# Reading a minibinder interface on a G39P domain protein

The binder covered a largely β-strand surface of the target, a replicative helicase inhibitor G39P N-terminal domain-containing protein from Erysipelotrichales, along with neighbouring loops and helices. Every structure and binding outcome described here was computed, not measured.

Target sequence: MEKTEILEILNFMKIVYQGRKIDDSDETIATWKMMFDEYSKNEVLSSIKRLVKKSKYVPSIHEILEEAEKSFTVERMVRKDCIIIHVRFHDQLIPFKFKTKDEAMKLIEILRANPSREDIMLCHEQNTRLYAPFAEAIYINQSDRDEFEKRKRTEYFAMKLKEKERGNENGN

Starting binder sequence: MKEKLAEFLYDILEILHILKYAVLKKFPDASDKIKRKIRRFFVKKQEIVLKLLYKIDENAGGEKFN

A model of the two together, with the target as the first chain:
């Protein structure tokens, strides 16, 4: 990220954090250039725009990086036989495949709750098993596999308890 | 013609995603910085393919939210 882009971001911060001192010294600019080396102006600016809505306090560089790393965008694509939802992080593009709009909308509702990256990756592993079993064979390590299976087993038992409760409630 | 190209590009997107994890599996002891660079490399390639798809497939479009 170039010096001119950093100055544009700092000027934006001066506008949105009125009454707060925003340092734009050469030392500050050099620090930002080093810390945001892998990031674009738009990624950093979008993170700041989200942070200003959550807090009146000026965020630290660490807070901006943390926001940029956990944030994601969602893009929907329609193929002839499926719907693909892409979840984009700074360093990841995660596809989800669905046969129906209703199934895709369930994921979209989950994503609107702003889940963690770890939870999104668990949803992706489950979706991959249903619609792309070839990709399942490339799990990175056994620990991720074991944790996923343990979580899936817990969800199964929770679902069975809900089915029993609904049956008793409805007289089924 | 355009439909066959779109199907090919969708398959390329999936292959790039699979290859990303296959490469990461070969380097389990790499630092987080190196793993991030590997992921960034494949994501940049996937983005190029997505941009091509947006130009040739009118049904390819995004709803953005965070």
């Amino acid at each position: 990220m170039e010096k001119t882009e950093i100055l544009e971001i700092l000027n934006f911060m001066k506008i949105v954090y009125q009454g707060r001192k925003i340092d734009d010294s050469d030392e500050t600019i050099a620090t930002w250039k080093m810390m945001f080396d892998e990031y674009s102006k738009n990624e950093v600016l979008s993170s700041i725009k989200r942070l200003v809505k959550k807090s009146k306090y000026v965020p630290s560089i660490h807070e901006i990086l943390e926001e940029a790393e956990k944030s994601f965008t969602v893009e929907r694509m329609v193929r002839k036989d499926c719907i693909i939802i892409h979840v984009r992080f700074h360093d990841q593009l995660i596809p989800f495949k669905f046969k129906t709009k209703d199934e895709a909308m369930k994921l979209i509702e989950i994503l609107r709750a702003n889940p963690s990256r770890e939870d999104i990756m668990l949803c992706h592993e489950q979706n991959t098993r249903l619609y792309a079993p070839f990709a399942e064979a490339i799990y990175i390590n056994q620990s991720d596999r074991d944790e996923f299976e343990k979580r899936k087993r817990t969800e199964y038992f929770a679902m069975k308890l809900k089915e029993k409760e609904r049956g008793n409630e409805n007289g089924n | 013609m355009k439909e066959k190209l779109a199907e090919f590009l969708y398959d390329i997107l999936e292959i790039l995603h699979i290859l990303k994890y296959a490469v990461l599996k070969k380097f389990p002891d790499a630092s987080d910085k190196i793993k991030r660079k590997i992921r960034r490399f494949f994501v940049k390639k996937q983005e190029i393919v997505l941009k091509l798809l947006y130009k040739i497939d009118e049904n390819a479009g995004g709803e953005k939210f965070n």

On the target, nonpolar M77, I84 and L93 lay among basic R79, R88 and K97 and acidic E75 and D91. The 66-residue binder met this surface with two helices and a C-terminal loop. The starting sequence served as the first working design.

## 1. K25->F

The binder's K25, in helix 1, had no consistent partner. Replacing it left predicted binding essentially unchanged, and the variant was set aside. F25 rested against the target's R145, apparently to little benefit.

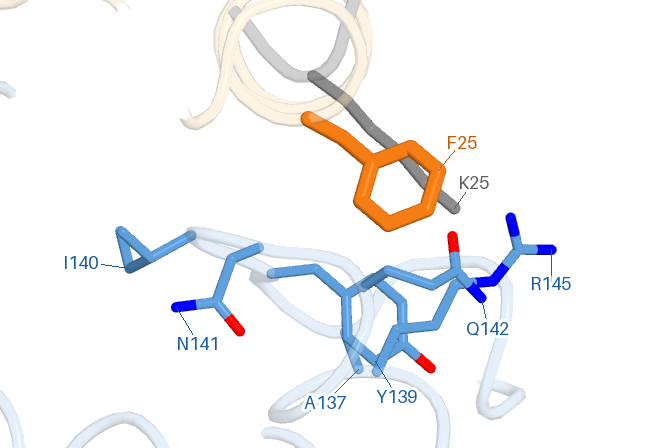
K25->F near the target's Q142 and R145, with the old side chain gray, the new one orange and target residues blue. Each close-up shows one of several predicted models, with close polar atoms joined by dashes; some don't hold up in repeat predictions, and the text doesn't count them.

## 2. R39->S

In helix 2, R39 formed a salt bridge with the target's D91, though it also lay near the like-charged R117. The variant was predicted to bind more weakly. Serine hydrogen-bonded to the target's Q92 and D91 backbone, but the pose shifted and the binder's H17 lost hydrogen bonds. The salt bridge probably outweighed any repulsion from R117.

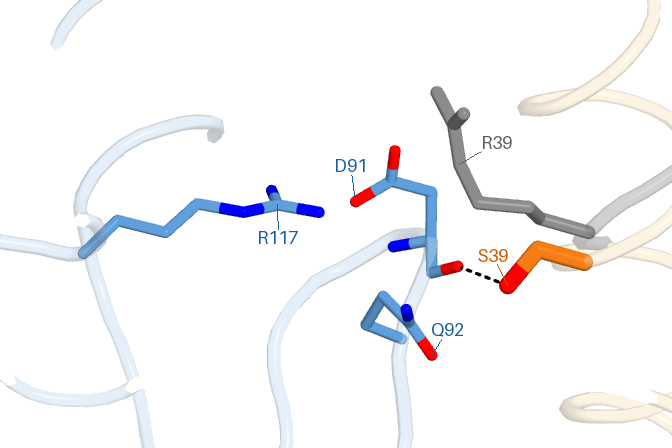
R39->S with the target's D91, Q92 and R117.

## 3. Y54->T

Y54, in helix 2, hydrogen-bonded to the target's E75. The model rated the variant about level with the working design, which stayed in place. Threonine kept that bond, suggesting that a hydroxyl could serve here without the ring.

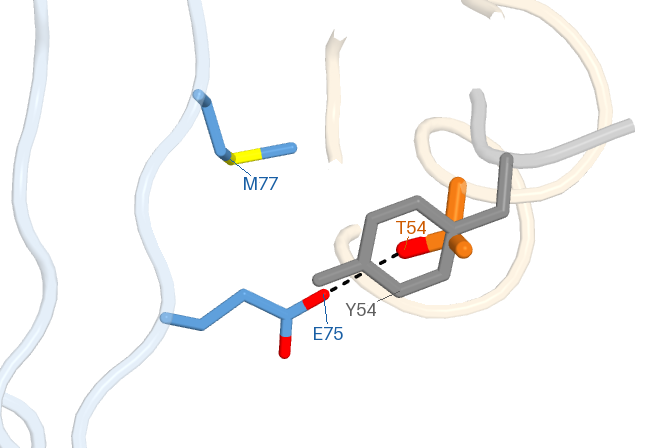
Y54->T beside the target's E75 and M77.

## 4. P28->K/D29->N/G61->T

All three were loop positions: P28 and D29 had no lasting target contact, while G61 grazed the target's R76 and M77. The predicted effect was positive, and this variant became the working design.

K28 and N29 remained clear of the target, but T61 made a backbone-to-backbone hydrogen bond with its R76. Threonine favors extended conformations more than glycine does and may have steadied the loop against the strand, although its contribution was not isolated.

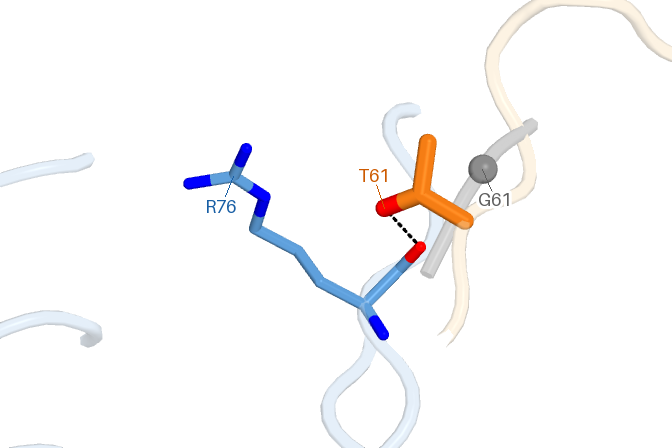
G61->T next to the target's R76.

## 5. E47->I

E47, in helix 2, had formed a salt bridge with the target's R88 at the start, but only brushed it in the working design. The variant was a far poorer predicted binder. Isoleucine lay against R88, and the binder's H17 and K20 lost hydrogen bonds. Even a loosely paired acid may have helped by balancing the arginine's charge.

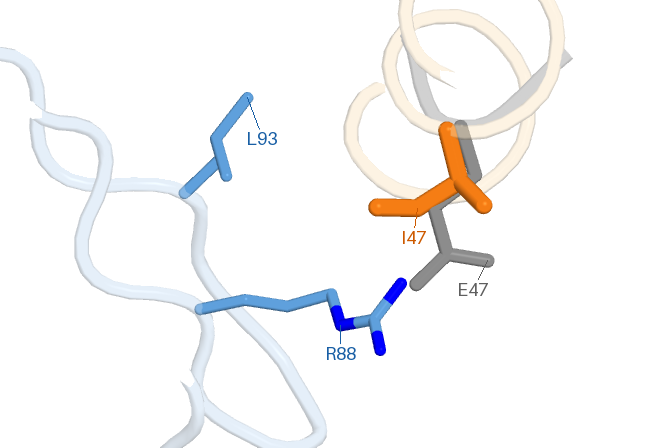
E47->I near the target's R88 and L93, with the old binder laid onto the new pose.

## 6. V43->Y/A60->Q/F65->P

V43, in helix 2, sat against the target's D91, Q92 and L93. In the binder's terminal loop, A60 touched the target's M77, and F65 nestled among its V74, I108, L111 and R112. Together the changes were predicted to destabilize the complex greatly.

Y43 extended its reach to the target's R88 and H90, but Q60 and P65 held no steady contact, and T61's backbone bond disappeared. Release of the loop is a plausible cause, though the bulky tyrosine may also have contributed.

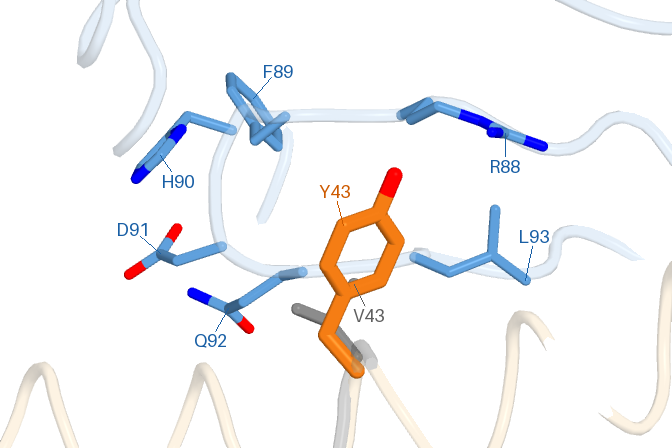
V43->Y against the target's segment from R88 to L93.

## 7. E7->L

E7, early in helix 1, made a salt bridge with the target's R79. With leucine there, the design was less likely to bind, by the model. L7 still touched R79, but nonpolar contact apparently could not replace the charge pairing.

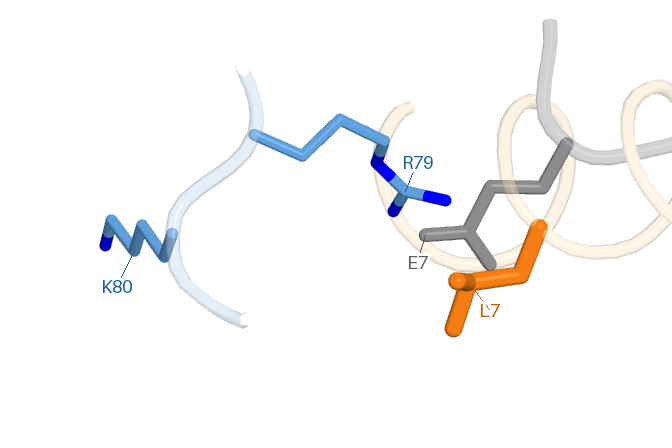
E7->L near the target's R79 and K80.

## 8. R40->G/A60->M/G62->H

R40, in helix 2, hydrogen-bonded to the target's backbone at E38 and H90 and leaned on H90 and D91. In the loop, A60 touched the target's M77 and G62 skimmed its V74 and E75. The predicted effect was negative.

M60 and H62 both engaged the target's E75, whereas G40 hardly reached D91. Losing the arginine's bonds and putting flexible glycine into a helix may have outweighed the loop's new contacts.

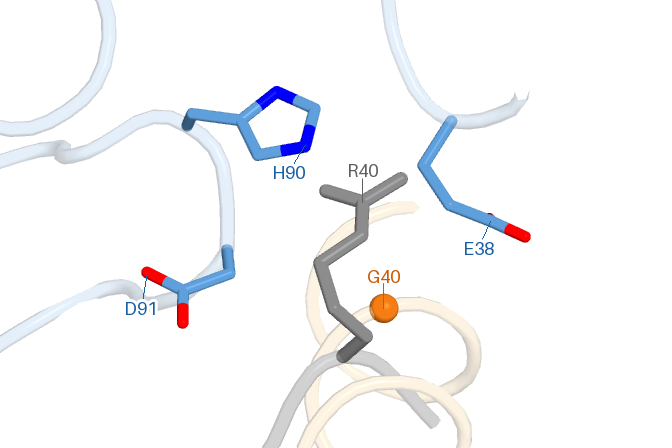
R40->G with the target's E38, H90 and D91.

## 9. Y10->W/K25->F/E63->I

In helix 1, Y10 lay across the target's M77, R79 and I84, and K25 just reached its I138. The loop residue E63 shared a backbone hydrogen bond with the target's V74. This variant was predicted to bind more tightly and replaced the working design.

W10 kept tyrosine's partners and added the target's H86, I63 bonded to the R76 backbone, and F25 had no regular partner. The larger indole may have covered the strand surface better. K25->F had been neutral alone, which points toward the other two changes without separating them.

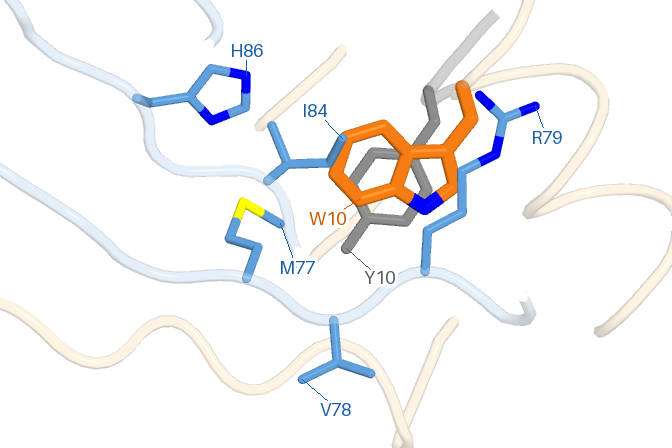
Y10->W over the target's M77, R79, I84 and H86.

## 10. R40->T/L50->T/Y54->K

Along helix 2, R40 engaged the target's E38, H90 and D91, L50 covered its M77 and L93, and Y54 touched M77 while bonding to E75. The result was a poorer predicted binder.

K54 formed a salt bridge with the target's E75, but T40 kept only a glancing contact with D91, and T50 no longer reached L93. Shortening those two side chains probably cost more than the new ion pair supplied.

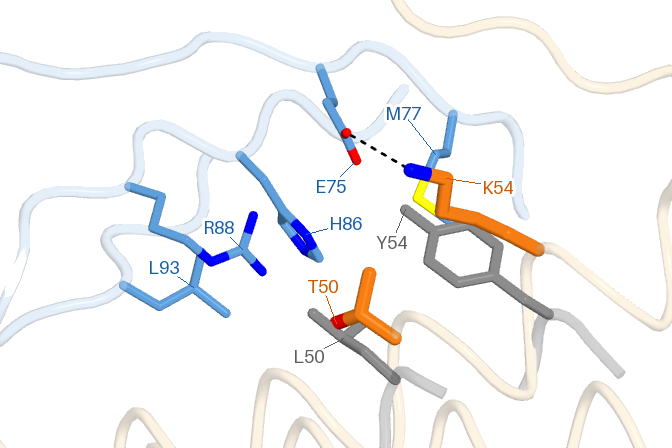
L50->T/Y54->K with the target's E75, M77 and L93.

## 11. V43->L

V43 still rested on the target's D91, Q92 and L93. This single change was predicted to stabilize the complex, so it was carried into the working design. Leucine touched the same residues, so the partners alone do not explain the gain. Its extra carbon may have filled the space more snugly, and leucine also suits a helix better than β-branched valine.

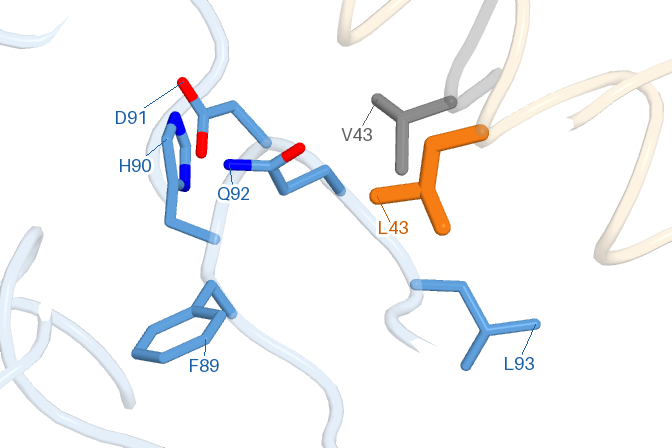
V43->L against the target's D91, Q92 and L93.

## 12. W10->V/N59->P/G62->R

W10 spanned the target's M77, R79, I84 and H86. In the loop, N59 lightly touched the target's R76 to V78, and G62 its E75. The model judged the variant much less likely to bind.

R62 gained a salt bridge to the target's E75, but V10 scarcely reached R79 and I84, and P59 had no stable contact. Removing the broad ring probably uncovered the nonpolar patch, and proline may also have disturbed the loop.

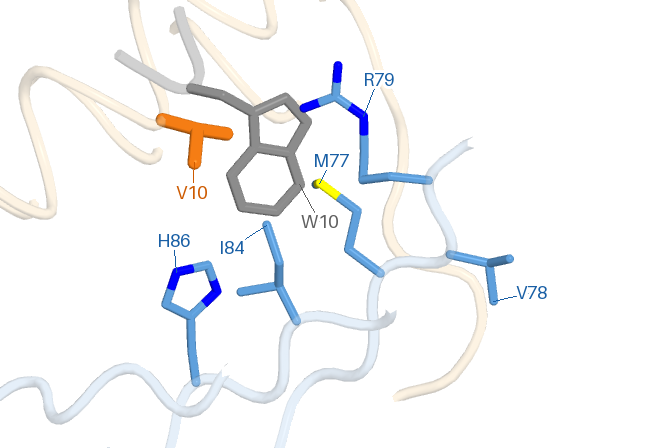
W10->V over the target's M77, R79, I84 and H86.

## 13. E47->T/L50->I/G62->S

E47 now formed a salt bridge with the target's R88, L50 rested on its M77, and G62 grazed its E75. Weaker binding was predicted for this combination.

T47 hydrogen-bonded to the target's R88, I50 traded M77 for H86 and L93, and S62 made only faint contact. The lost charge pair is a reasonable suspect, given E47->I, but the changes cannot be disentangled.

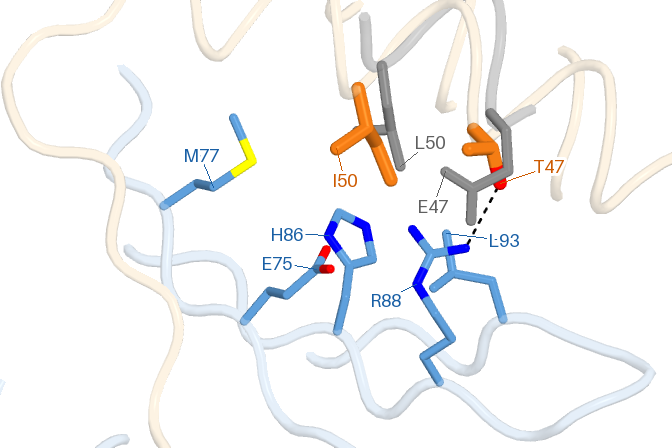
E47->T/L50->I near the target's M77, H86, R88 and L93.

## 14. E14->L/R36->E/Y54->F

E14, in helix 1, made salt bridges with the target's R79 and K97. In helix 2, R36 paired with the target's E69 and touched D91, while Y54 bonded to E75 and touched M77. The predicted effect was strongly negative.

The model could not place this binder reliably, so no new contacts could be read. Chemically, the variant removed an acid from a basic patch, put one beside acidic residues and deleted a hydrogen-bonding hydroxyl, any of which could have hurt.

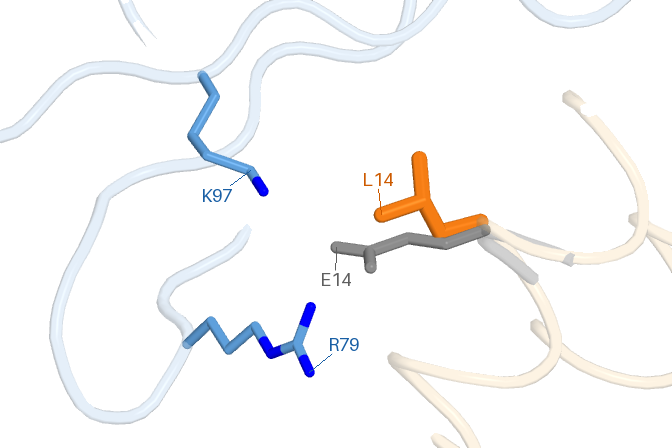
E14->L near the target's R79 and K97, with the variant laid onto the earlier design's pose.

## 15. R40->P/L43->I/F65->Y

R40 held the target's E38, H90 and D91, L43 lay on its D91 to L93, and F65 sat among its V74, I108 and R112. This variant was predicted to bind far more weakly.

No trustworthy arrangement of the complex emerged. Proline within helix 2 is a likely culprit, since it lacks the amide hydrogen that a helix needs, but the two subtler changes were not tested alone.

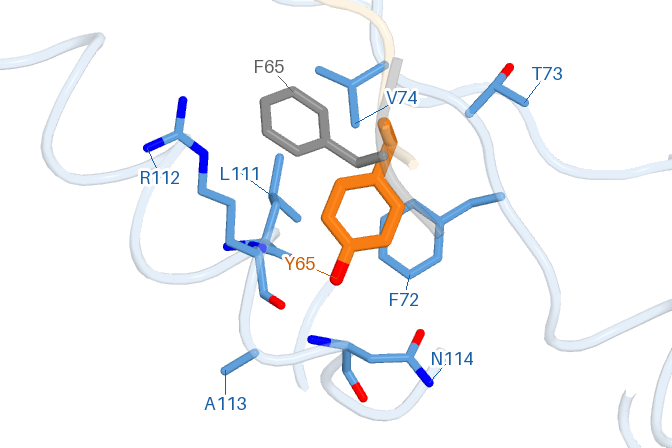
F65->Y near the target's V74, L111 and R112, with the variant laid onto the earlier design's pose.

## 16. E47->Y

E47's partner remained the target's R88, through a salt bridge. Tyrosine made the design a much poorer predicted binder, even though it lay against R88 and hydrogen-bonded to it. Together with the isoleucine and threonine variants, this suggests that the position needed negative charge more than contact.

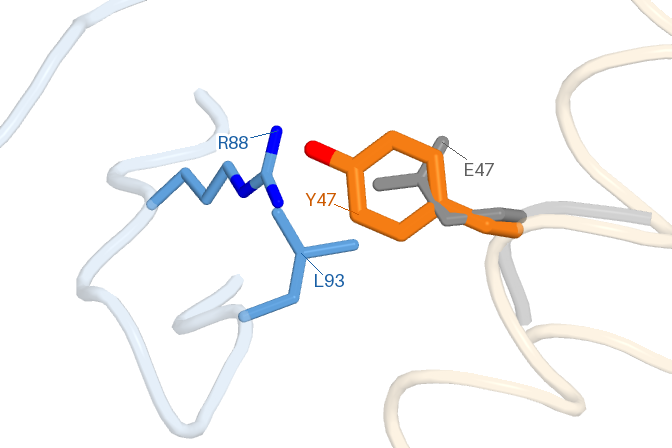
E47->Y beside the target's R88 and L93.

## 17. R39->Q

R39 touched the target's D91 and Q92 and kept its salt bridge to D91, still close to R117. The change was predicted to destabilize the complex severely. Glutamine retained only the contact with the target's Q92. As with serine, a neutral polar side chain seemed unable to stand in for the charge.

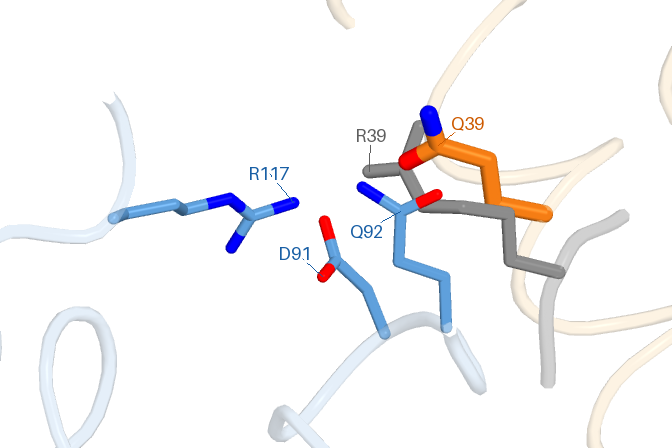
R39->Q with the target's D91, Q92 and R117.

## 18. W10->Y/L43->V/L50->K

W10 covered the target's M77, R79, I84 and H86, L43 its D91 to L93, and L50 its M77. By the model, binding became far less likely.

Y10 lost the target's H86, V43 lost L93, and K50 left M77 for a salt bridge with E75. The binder's Y54 also slipped off M77. Returning to valine undid a predicted gain, and reduced cover over the methionine probably added to the damage.

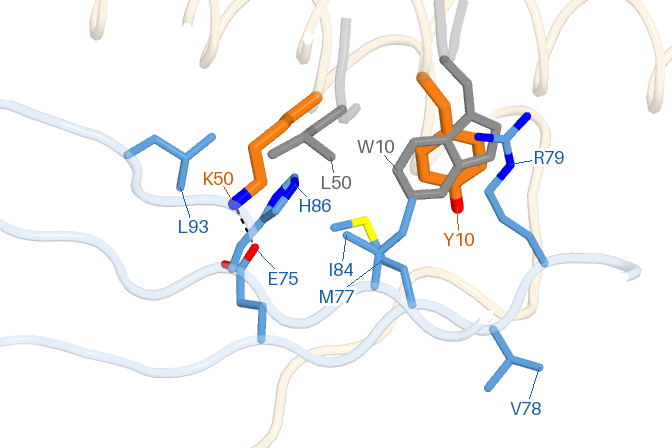
W10->Y/L50->K around the target's E75, M77, I84 and H86.

## 19. F25->R/Q46->L/A60->V

F25 by now touched the target's Q142, Q46 in helix 2 rested on its L93, and A60 met its M77. The predicted effect was large and negative. The binder's position was too uncertain to interpret, and the earlier contacts do not reveal which change was responsible.

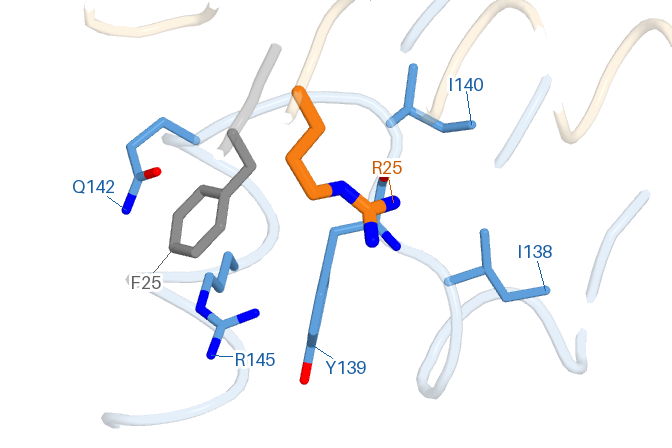
F25->R near the target's I138, Q142 and R145, with the variant laid onto the earlier design's pose.

## The final design and what the target wants

Variant 11 was the best overall, a far better predicted binder than the start, with a confidently modelled interface. It carried Y10->W/K25->F/P28->K/D29->N/V43->L/G61->T/E63->I.

Final binder sequence: MKEKLAEFLWDILEILHILKYAVLFKFKNASDKIKRKIRRFFLKKQEIVLKLLYKIDENATGIKFN

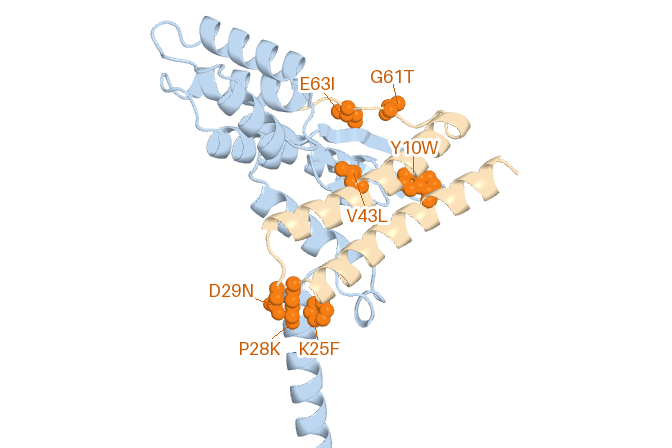
The whole final complex, with the target pale blue, the binder pale orange and side chains that differ from the start as orange spheres.

The predictions favor matched charges: on the binder, acids at 7 and 47 facing the target's R79 and R88, and arginine at 39 facing its D91. Single changes support each of these. The binder's E14, R36 and R40 also appear worth keeping, though they were changed only in combinations.

For nonpolar contact, the predictions favor leucine at binder position 43, against the target's D91 to L93. Less directly, they support a large aromatic at 10 and leucine at 50 over the target's M77 region, and a terminal loop that follows the strand, with F65 near the target's V74 and I108. Binder position 25 accepted lysine or phenylalanine, and 54 tyrosine or threonine.

The changes to avoid, by the model, are neutralizing the established salt bridges, shrinking the nonpolar anchors and probably placing glycine or proline within helix 2. New salt bridges to the target's E75 did not rescue variants that gave up contacts elsewhere.